Client: My target is an AIG2-like gamma-glutamyl cyclotransferase from Alphaproteobacteria: MTSGSAGDKPERVWGFYYGGLINPKVMQQLGMAPAAQDVAMLPGYELQISPLMNLVRNDRQAAYGLLLLLTHDEIAHVYGQLKAKYYPYPVLARDREGRERAALCYLLPKLEPGQAEAQYVTNLLEPATALGFPGWYLDRIRSFLPR

My starting nanobody is: EVQLVESGGGLVQPGGSLRLSCAASGRTGSLQQFAWFRQAPGQEREFVAGILRIEDFTLYADSVRGRFTNSRDNSKNTLYLQMNSLRAEDTAVYYCAASDDLGVNIRDPYSGEFYWGQGTLVTVSS

Here is the predicted structure of the unmutated complex.
Amino acid sequence: MTSGSAGDKPERVWGFYYGGLINPKVMQQLGMAPAAQDVAMLPGYELQISPLMNLVRNDRQAAYGLLLLLTHDEIAHVYGQLKAKYYPYPVLARDREGRERAALCYLLPKLEPGQAEAQYVTNLLEPATALGFPGWYLDRIRSFLPR
Amino acid sequence: EVQLVESGGGLVQPGGSLRLSCAASGRTGSLQQFAWFRQAPGQEREFVAGILRIEDFTLYADSVRGRFTNSRDNSKNTLYLQMNSLRAEDTAVYYCAASDDLGVNIRDPYSGEFYWGQGTLVTVSS
Repeated sequence: MTSGSAGDKPERVWGFYYGGLINPKVMQQLGMAPAAQDVAMLPGYELQISPLMNLVRNDRQAAYGLLLLLTHDEIAHVYGQLKAKYYPYPVLARDREGRERAALCYLLPKLEPGQAEAQYVTNLLEPATALGFPGWYLDRIRSFLPR
Repeated sequence: EVQLVESGGGLVQPGGSLRLSCAASGRTGSLQQFAWFRQAPGQEREFVAGILRIEDFTLYADSVRGRFTNSRDNSKNTLYLQMNSLRAEDTAVYYCAASDDLGVNIRDPYSGEFYWGQGTLVTVSS
């Protein structure tokens, strides 16, 4: 039987999340309880969906997502469940006020050839719109829909 | 309208394996989450495993984690449950379920509207 104490709080890490976790219903289903969150952009990266969500370096582009403050256990549960193994990379994300925050961003080191599933792409648009991502970014997401 | 049809149930000895399938048909494009539930005699229907369509996030009940693997073949609109290291307490009717609303709690068979299959019986007995 344990009682709470100041020394028992789990460490939390800022992460930049650009895929399914931008949808609060997905967070709820996974049992995620971020201690803090903010809408953010990540300069120097470009969204790819081929067929899995990823970001690739492109100094002329940016990606949008959420900064989430999660425990290591929560992060491990999310990424341990995915079919592909994502790896953490340190990034500087920028909030709506232009303030930078160091965060981990999980990326795939190799692009696989393939095409995104239409419903997968469509499912990103609602939460992206609700979060206020800019129109050009919504158009980028739409560009992954099959012709 | 969505229809779900399970298959692959049967009799197996403890420690054995079975693979369940759930074929989805009809207006499947709106589905957002998929799950397996099970119901043993005299028990409530309980969550076994789930997949959120977005990024195919998978979820498992603690009692099956490490033994069961669910997966989805998008090209065939089919959900699979690979059950390994089966135990007597896994004996149940297994149901495939799906929902077009991410607001429905995937772990709670009574939280909202699911489309349901007819069930397939798995019996683990020596």

Where do they meet?

Consultant: Numbering each chain sequentially, the binder's CDR2 covers a hydrophobic patch around target Val26 and Leu30, CDR3 holds target Gln29, and CDR1 reaches target Asn123. All structures and binding effects here are computed predictions, not measurements.

Client: Before I order L59F/L102W, does it hurt binding?

Consultant: Yes, predicted binding suffers badly. Binder Leu59 rests on target Leu30, and Leu102 against target Lys25. The variant has no reliable pose; the aromatic rings may be too bulky, though either mutation could be responsible.

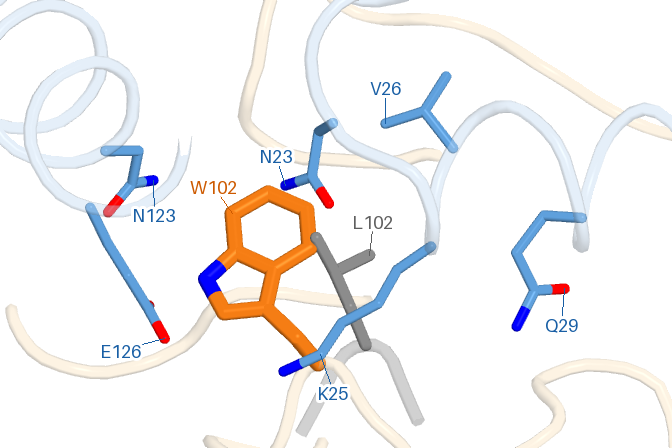
L102W near target Lys25 and Gln29, with the old side chain gray, the new orange and target residues blue. Dashes in these pictures mark polar contacts in a single prediction; only those that persist from model to model count as bonds in the text.

Client: For my report, what is the expected effect of D56W?

Consultant: It is expected to diminish binding. Asp56 in CDR2 forms a salt bridge with target Lys83. Tryptophan cannot supply that charge, which may explain why the binder's placement becomes uncertain.

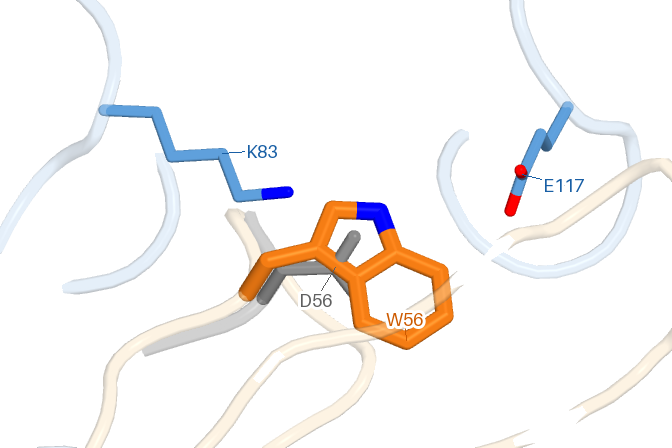
D56W beside target Lys83 and Glu117.

Client: Would L52E/T58W help or hurt?

Consultant: Hurt, severely, in the prediction. In CDR2, Leu52 nestles against target Val26, Gln29 and Leu30, while Thr58 grazes target Gln81. No dependable pose emerges. Burying a charge could be costly, but the tryptophan's effect is inseparable.

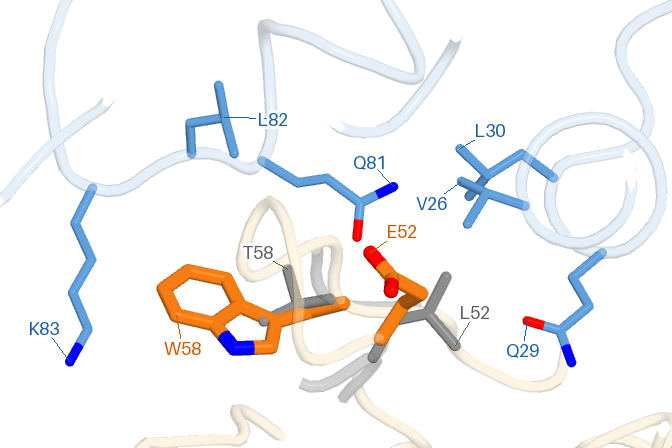
L52E/T58W with target Val26, Leu30 and Gln81.

Client: Is L102E predicted to bind more strongly?

Consultant: No, far more weakly. Leu102 in CDR3 lies along target Lys25, its backbone hydrogen-bonding to target Gln29. Glutamate might seem a natural partner for lysine, yet no convincing complex forms, suggesting that nonpolar packing matters here.

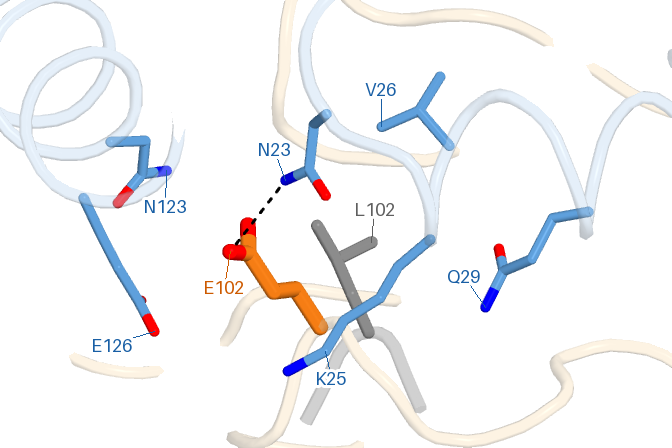
L102E near target Lys25, Gln29 and Glu126.

Client: Does Q33I/E55D hurt binding?

Consultant: No, predicted binding is essentially unchanged. Ile33 in CDR1 loses glutamine's hydrogen bond to target Gln29. The shorter Asp55 in CDR2 gives up packing against target Gly19 and Met53 but keeps hydrogen bonds to target Gly20 and Tyr120, which may suffice. The start remains the working design.

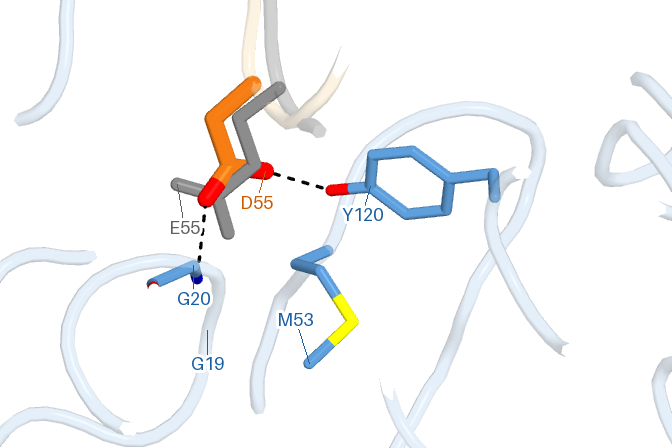
E55D among target Gly19, Gly20, Met53 and Tyr120.

Client: Before I order L52N/T58Q, does it hurt binding?

Consultant: Yes, modelled binding drops sharply. No trustworthy pose remains. Polar asparagine probably replaces binder Leu52 poorly on the hydrophobic patch, although the mutation beside target Gln81 could contribute.

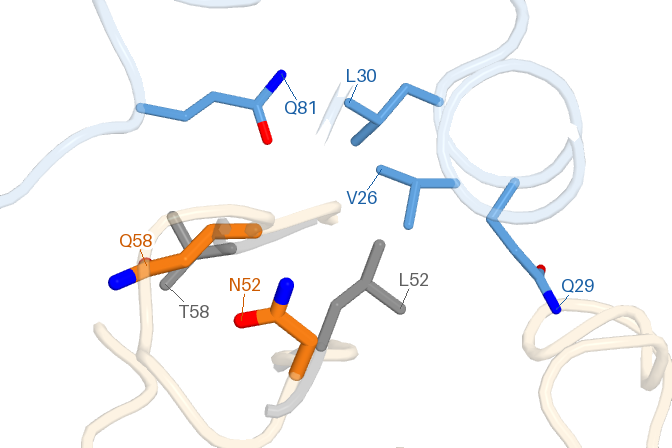
L52N/T58Q laid onto the earlier pose, near target Val26, Leu30 and Gln81.

Client: Briefly, what effect should I expect from D101E/V104Q?

Consultant: Expect diminished binding. In CDR3, Asp101 has no steady partner, while Val104 hydrogen-bonds through its backbone to target Gln29. Longer side chains might disturb this loop, but the variant's pose is too uncertain to tell.

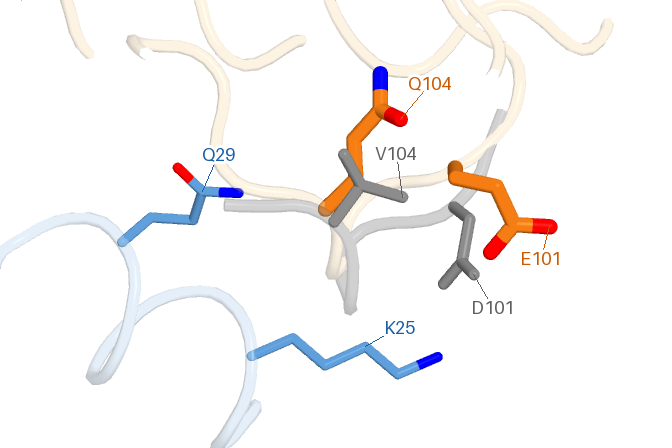
D101E/V104Q with target Lys25 and Gln29.

Client: Would I54V/N105E help or hurt?

Consultant: Help, by prediction, so this becomes the working design. The smaller Val54 in CDR2 packs against target Val26 and Tyr120, where isoleucine meets Gly20 and Tyr120. Binder position 105 only brushes target Gln29 either way. Binder Arg107 gains a hydrogen bond to that glutamine's backbone, while binder Phe57 loses target Gly20. The loops may settle better, though neither mutation earns sole credit.

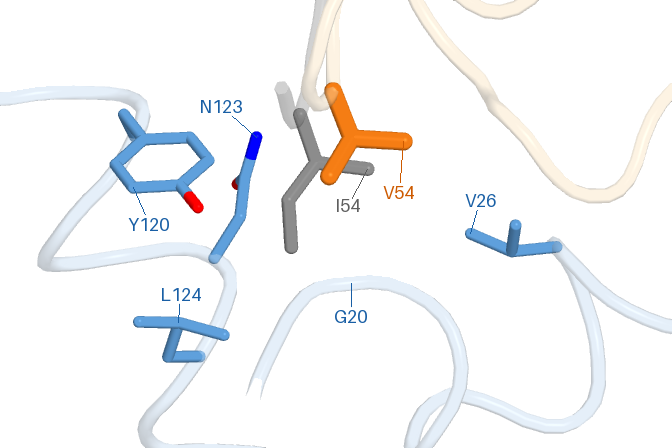
I54V among target Gly20, Val26 and Tyr120.

Client: Is I106H/R107H predicted to bind more strongly?

Consultant: No, much more weakly. Ile106 and Arg107 in CDR3 both hydrogen-bond with target Gln29, and the isoleucine also packs against it. With two histidines the binder cannot be placed confidently, perhaps because that grip is disrupted.

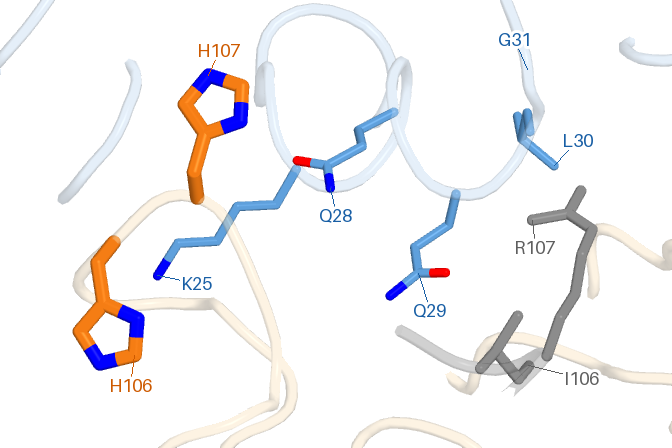
I106H/R107H laid onto the earlier pose, near target Gln28, Gln29 and Leu30.

Client: Does L52W/V54I hurt binding?

Consultant: Yes, the predicted loss is large. Both binder positions contact target Val26, and the variant finds no reliable pose. Since the starting binder accommodates Ile54, crowding by tryptophan is plausible, though not isolated.

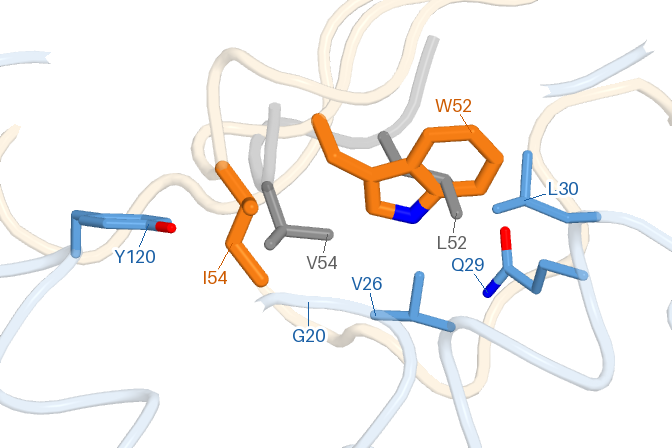
L52W/V54I with target Val26, Leu30 and Tyr120.

Client: Before R53L goes on the order sheet, does it hurt binding?

Consultant: No, it is predicted to help, and joins the working design. This CDR2 position trades a salt bridge with target Glu117 for a backbone hydrogen bond to target Asn123. Binder Asp101 gains a salt bridge with target Lys25, while binder Val54 leaves target Tyr120. The benefit may come from the binder reseating itself.

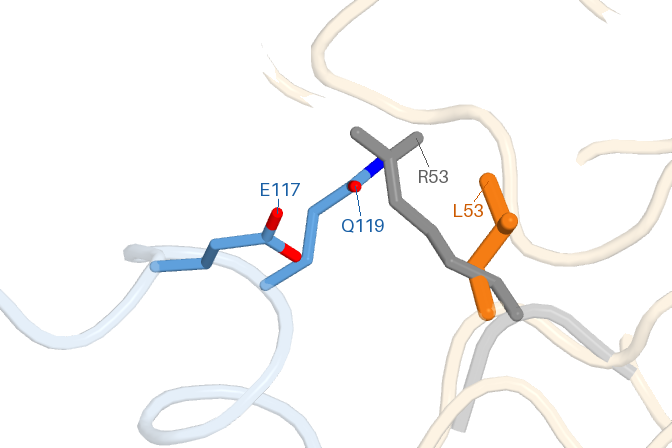
R53L beside target Glu117 and Gln119.

Client: What expected effect should I report for G29S/L31F?

Consultant: Enhanced binding is expected, so both mutations are kept. In CDR1, position 29 still skims target Gln119. Binder Phe31 loses leucine's backbone hydrogen bond to that residue, only brushing it and target Asn123. Binder Asp56 gains packing against target Lys83, but these contacts hardly explain the improvement.

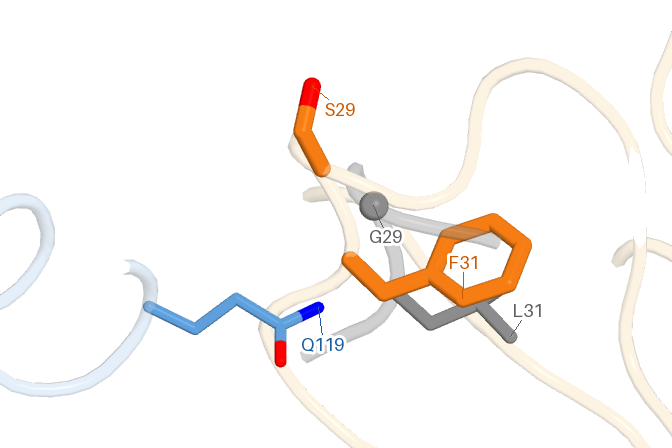
G29S/L31F near target Gln119.

Client: Would V104T/E113S help or hurt?

Consultant: Neither, really, as modelled, so the working design stands. Binder Thr104, shaped much like valine, keeps the backbone hydrogen bond to target Gln29, though binder Gln33 loses its bond there. Position 113 in CDR3 has no steady contact before or after.

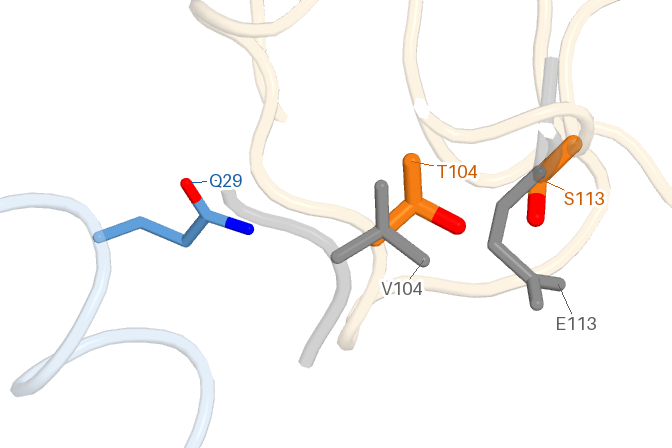
V104T/E113S with target Gln29.

Client: Is Q32V predicted to bind more strongly?

Consultant: No, more weakly. Gln32 in CDR1 packs against and hydrogen-bonds to target Asn123; valine keeps only the packing. Binder Asp56 also loses packing on target Lys83, and framework Arg72 its hydrogen bond to target Tyr120. The amide may therefore steady the wider interface.

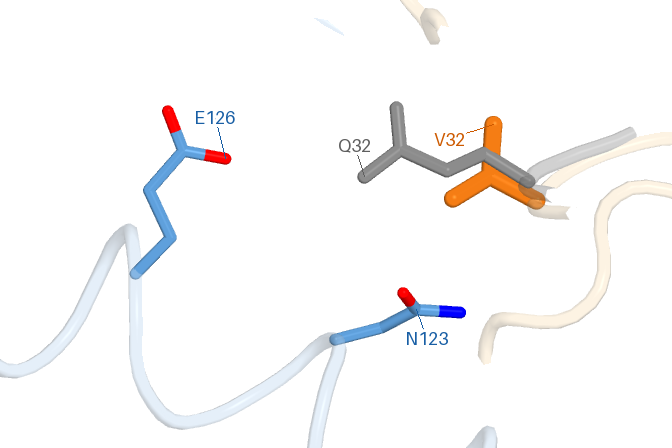
Q32V beside target Asn123 and Glu126.

Client: Does E113S alone hurt binding?

Consultant: No, computed binding is about the same, and the mutation is not kept. Neither glutamate nor serine steadily touches the target, so this charge seems dispensable.

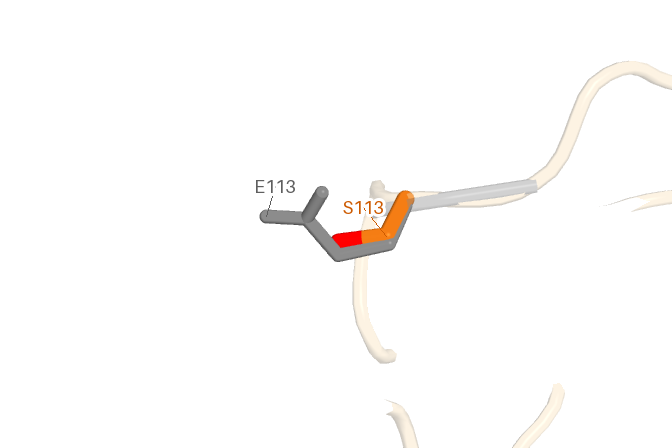
E113S, with no target residue close enough to draw.

Client: Before I order L53Y/D56E, does it hurt binding?

Consultant: Yes, predicted binding suffers. Binder Tyr53 packs on target Tyr120 but loses the backbone bond to target Asn123. Binder Glu56 keeps the salt bridge with target Lys83, yet lacks aspartate's packing and hydrogen bond with target Tyr120, which also loses its bond to binder Arg72. New hydrogen bonds from binder Thr58 to target Gln81 apparently cannot compensate.

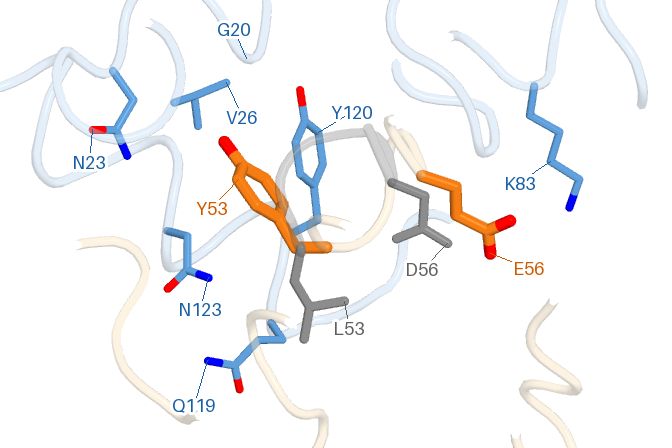
L53Y/D56E among target Lys83, Tyr120 and Asn123.

Client: In short, what is the expected effect of L53D/I106V?

Consultant: It is expected to diminish binding greatly. Binder Val106 preserves isoleucine's contacts with target Gln29. Binder Asp53 keeps its backbone bond but brings negative charge near target Glu117, whose salt bridge switches from binder Arg72 to Lys76. Target Tyr120 loses binder Asp56 while gaining packing from binder Glu55. Repulsion is a plausible cause, though neither mutation appears alone.

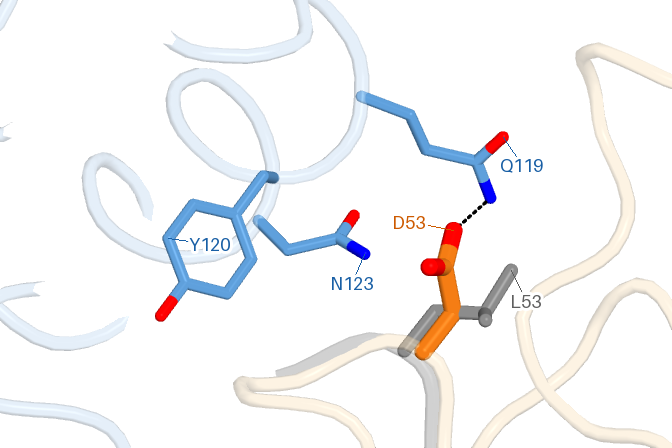
L53D near target Gln119, Tyr120 and Asn123.

Client: Would D101R help or hurt?

Consultant: Hurt, according to the prediction. Binder Asp101 now pairs with target Lys25, whereas arginine finds no steady partner. Losing that charge attraction probably explains the decline.

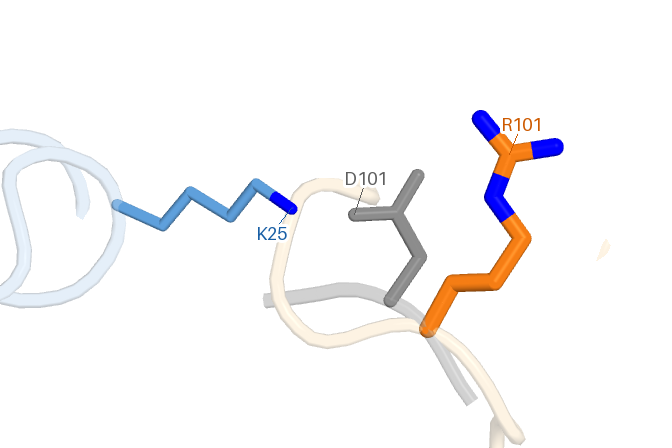
D101R beside target Lys25.

Client: Which design comes out best overall?

Consultant: The one carrying G29S/L31F/R53L/I54V/N105E. It is predicted to bind far better than the start, with moderate confidence in its interface: EVQLVESGGGLVQPGGSLRLSCAASGRTSSFQQFAWFRQAPGQEREFVAGILLVEDFTLYADSVRGRFTNSRDNSKNTLYLQMNSLRAEDTAVYYCAASDDLGVEIRDPYSGEFYWGQGTLVTVSS

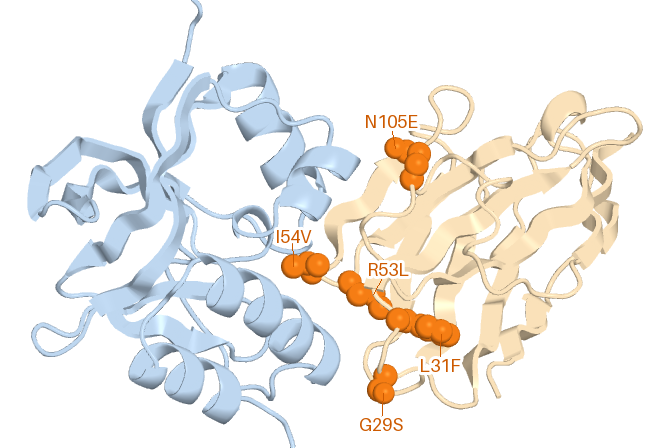
The final complex, with the target pale blue, the binder pale orange and mutated side chains as orange spheres.

Client: What does this target want from a binder?

Consultant: The predictions favor a hydrophobic CDR2 core, with Leu52, Val54, Phe57 and Leu59 covering the patch around target Val26 and Leu30. Around it they favor matched polar partners: binder Gln32 for target Asn123, Asp56 for target Lys83 and Tyr120, Arg72 for target Glu117, and Asp101 for target Lys25. CDR3 holds target Gln29 largely through backbone hydrogen bonds, with aliphatic Leu102 and Ile106 adding packing. At binder position 53, leucine is preferred to arginine.

They argue against glutamate at binder position 102, arginine at 101, tryptophan at 56 and valine at 32. Paired mutations also suggest, less certainly, avoiding polar or oversized replacements for binder Leu52, histidines at 106 and 107, and negative charge near target Glu117.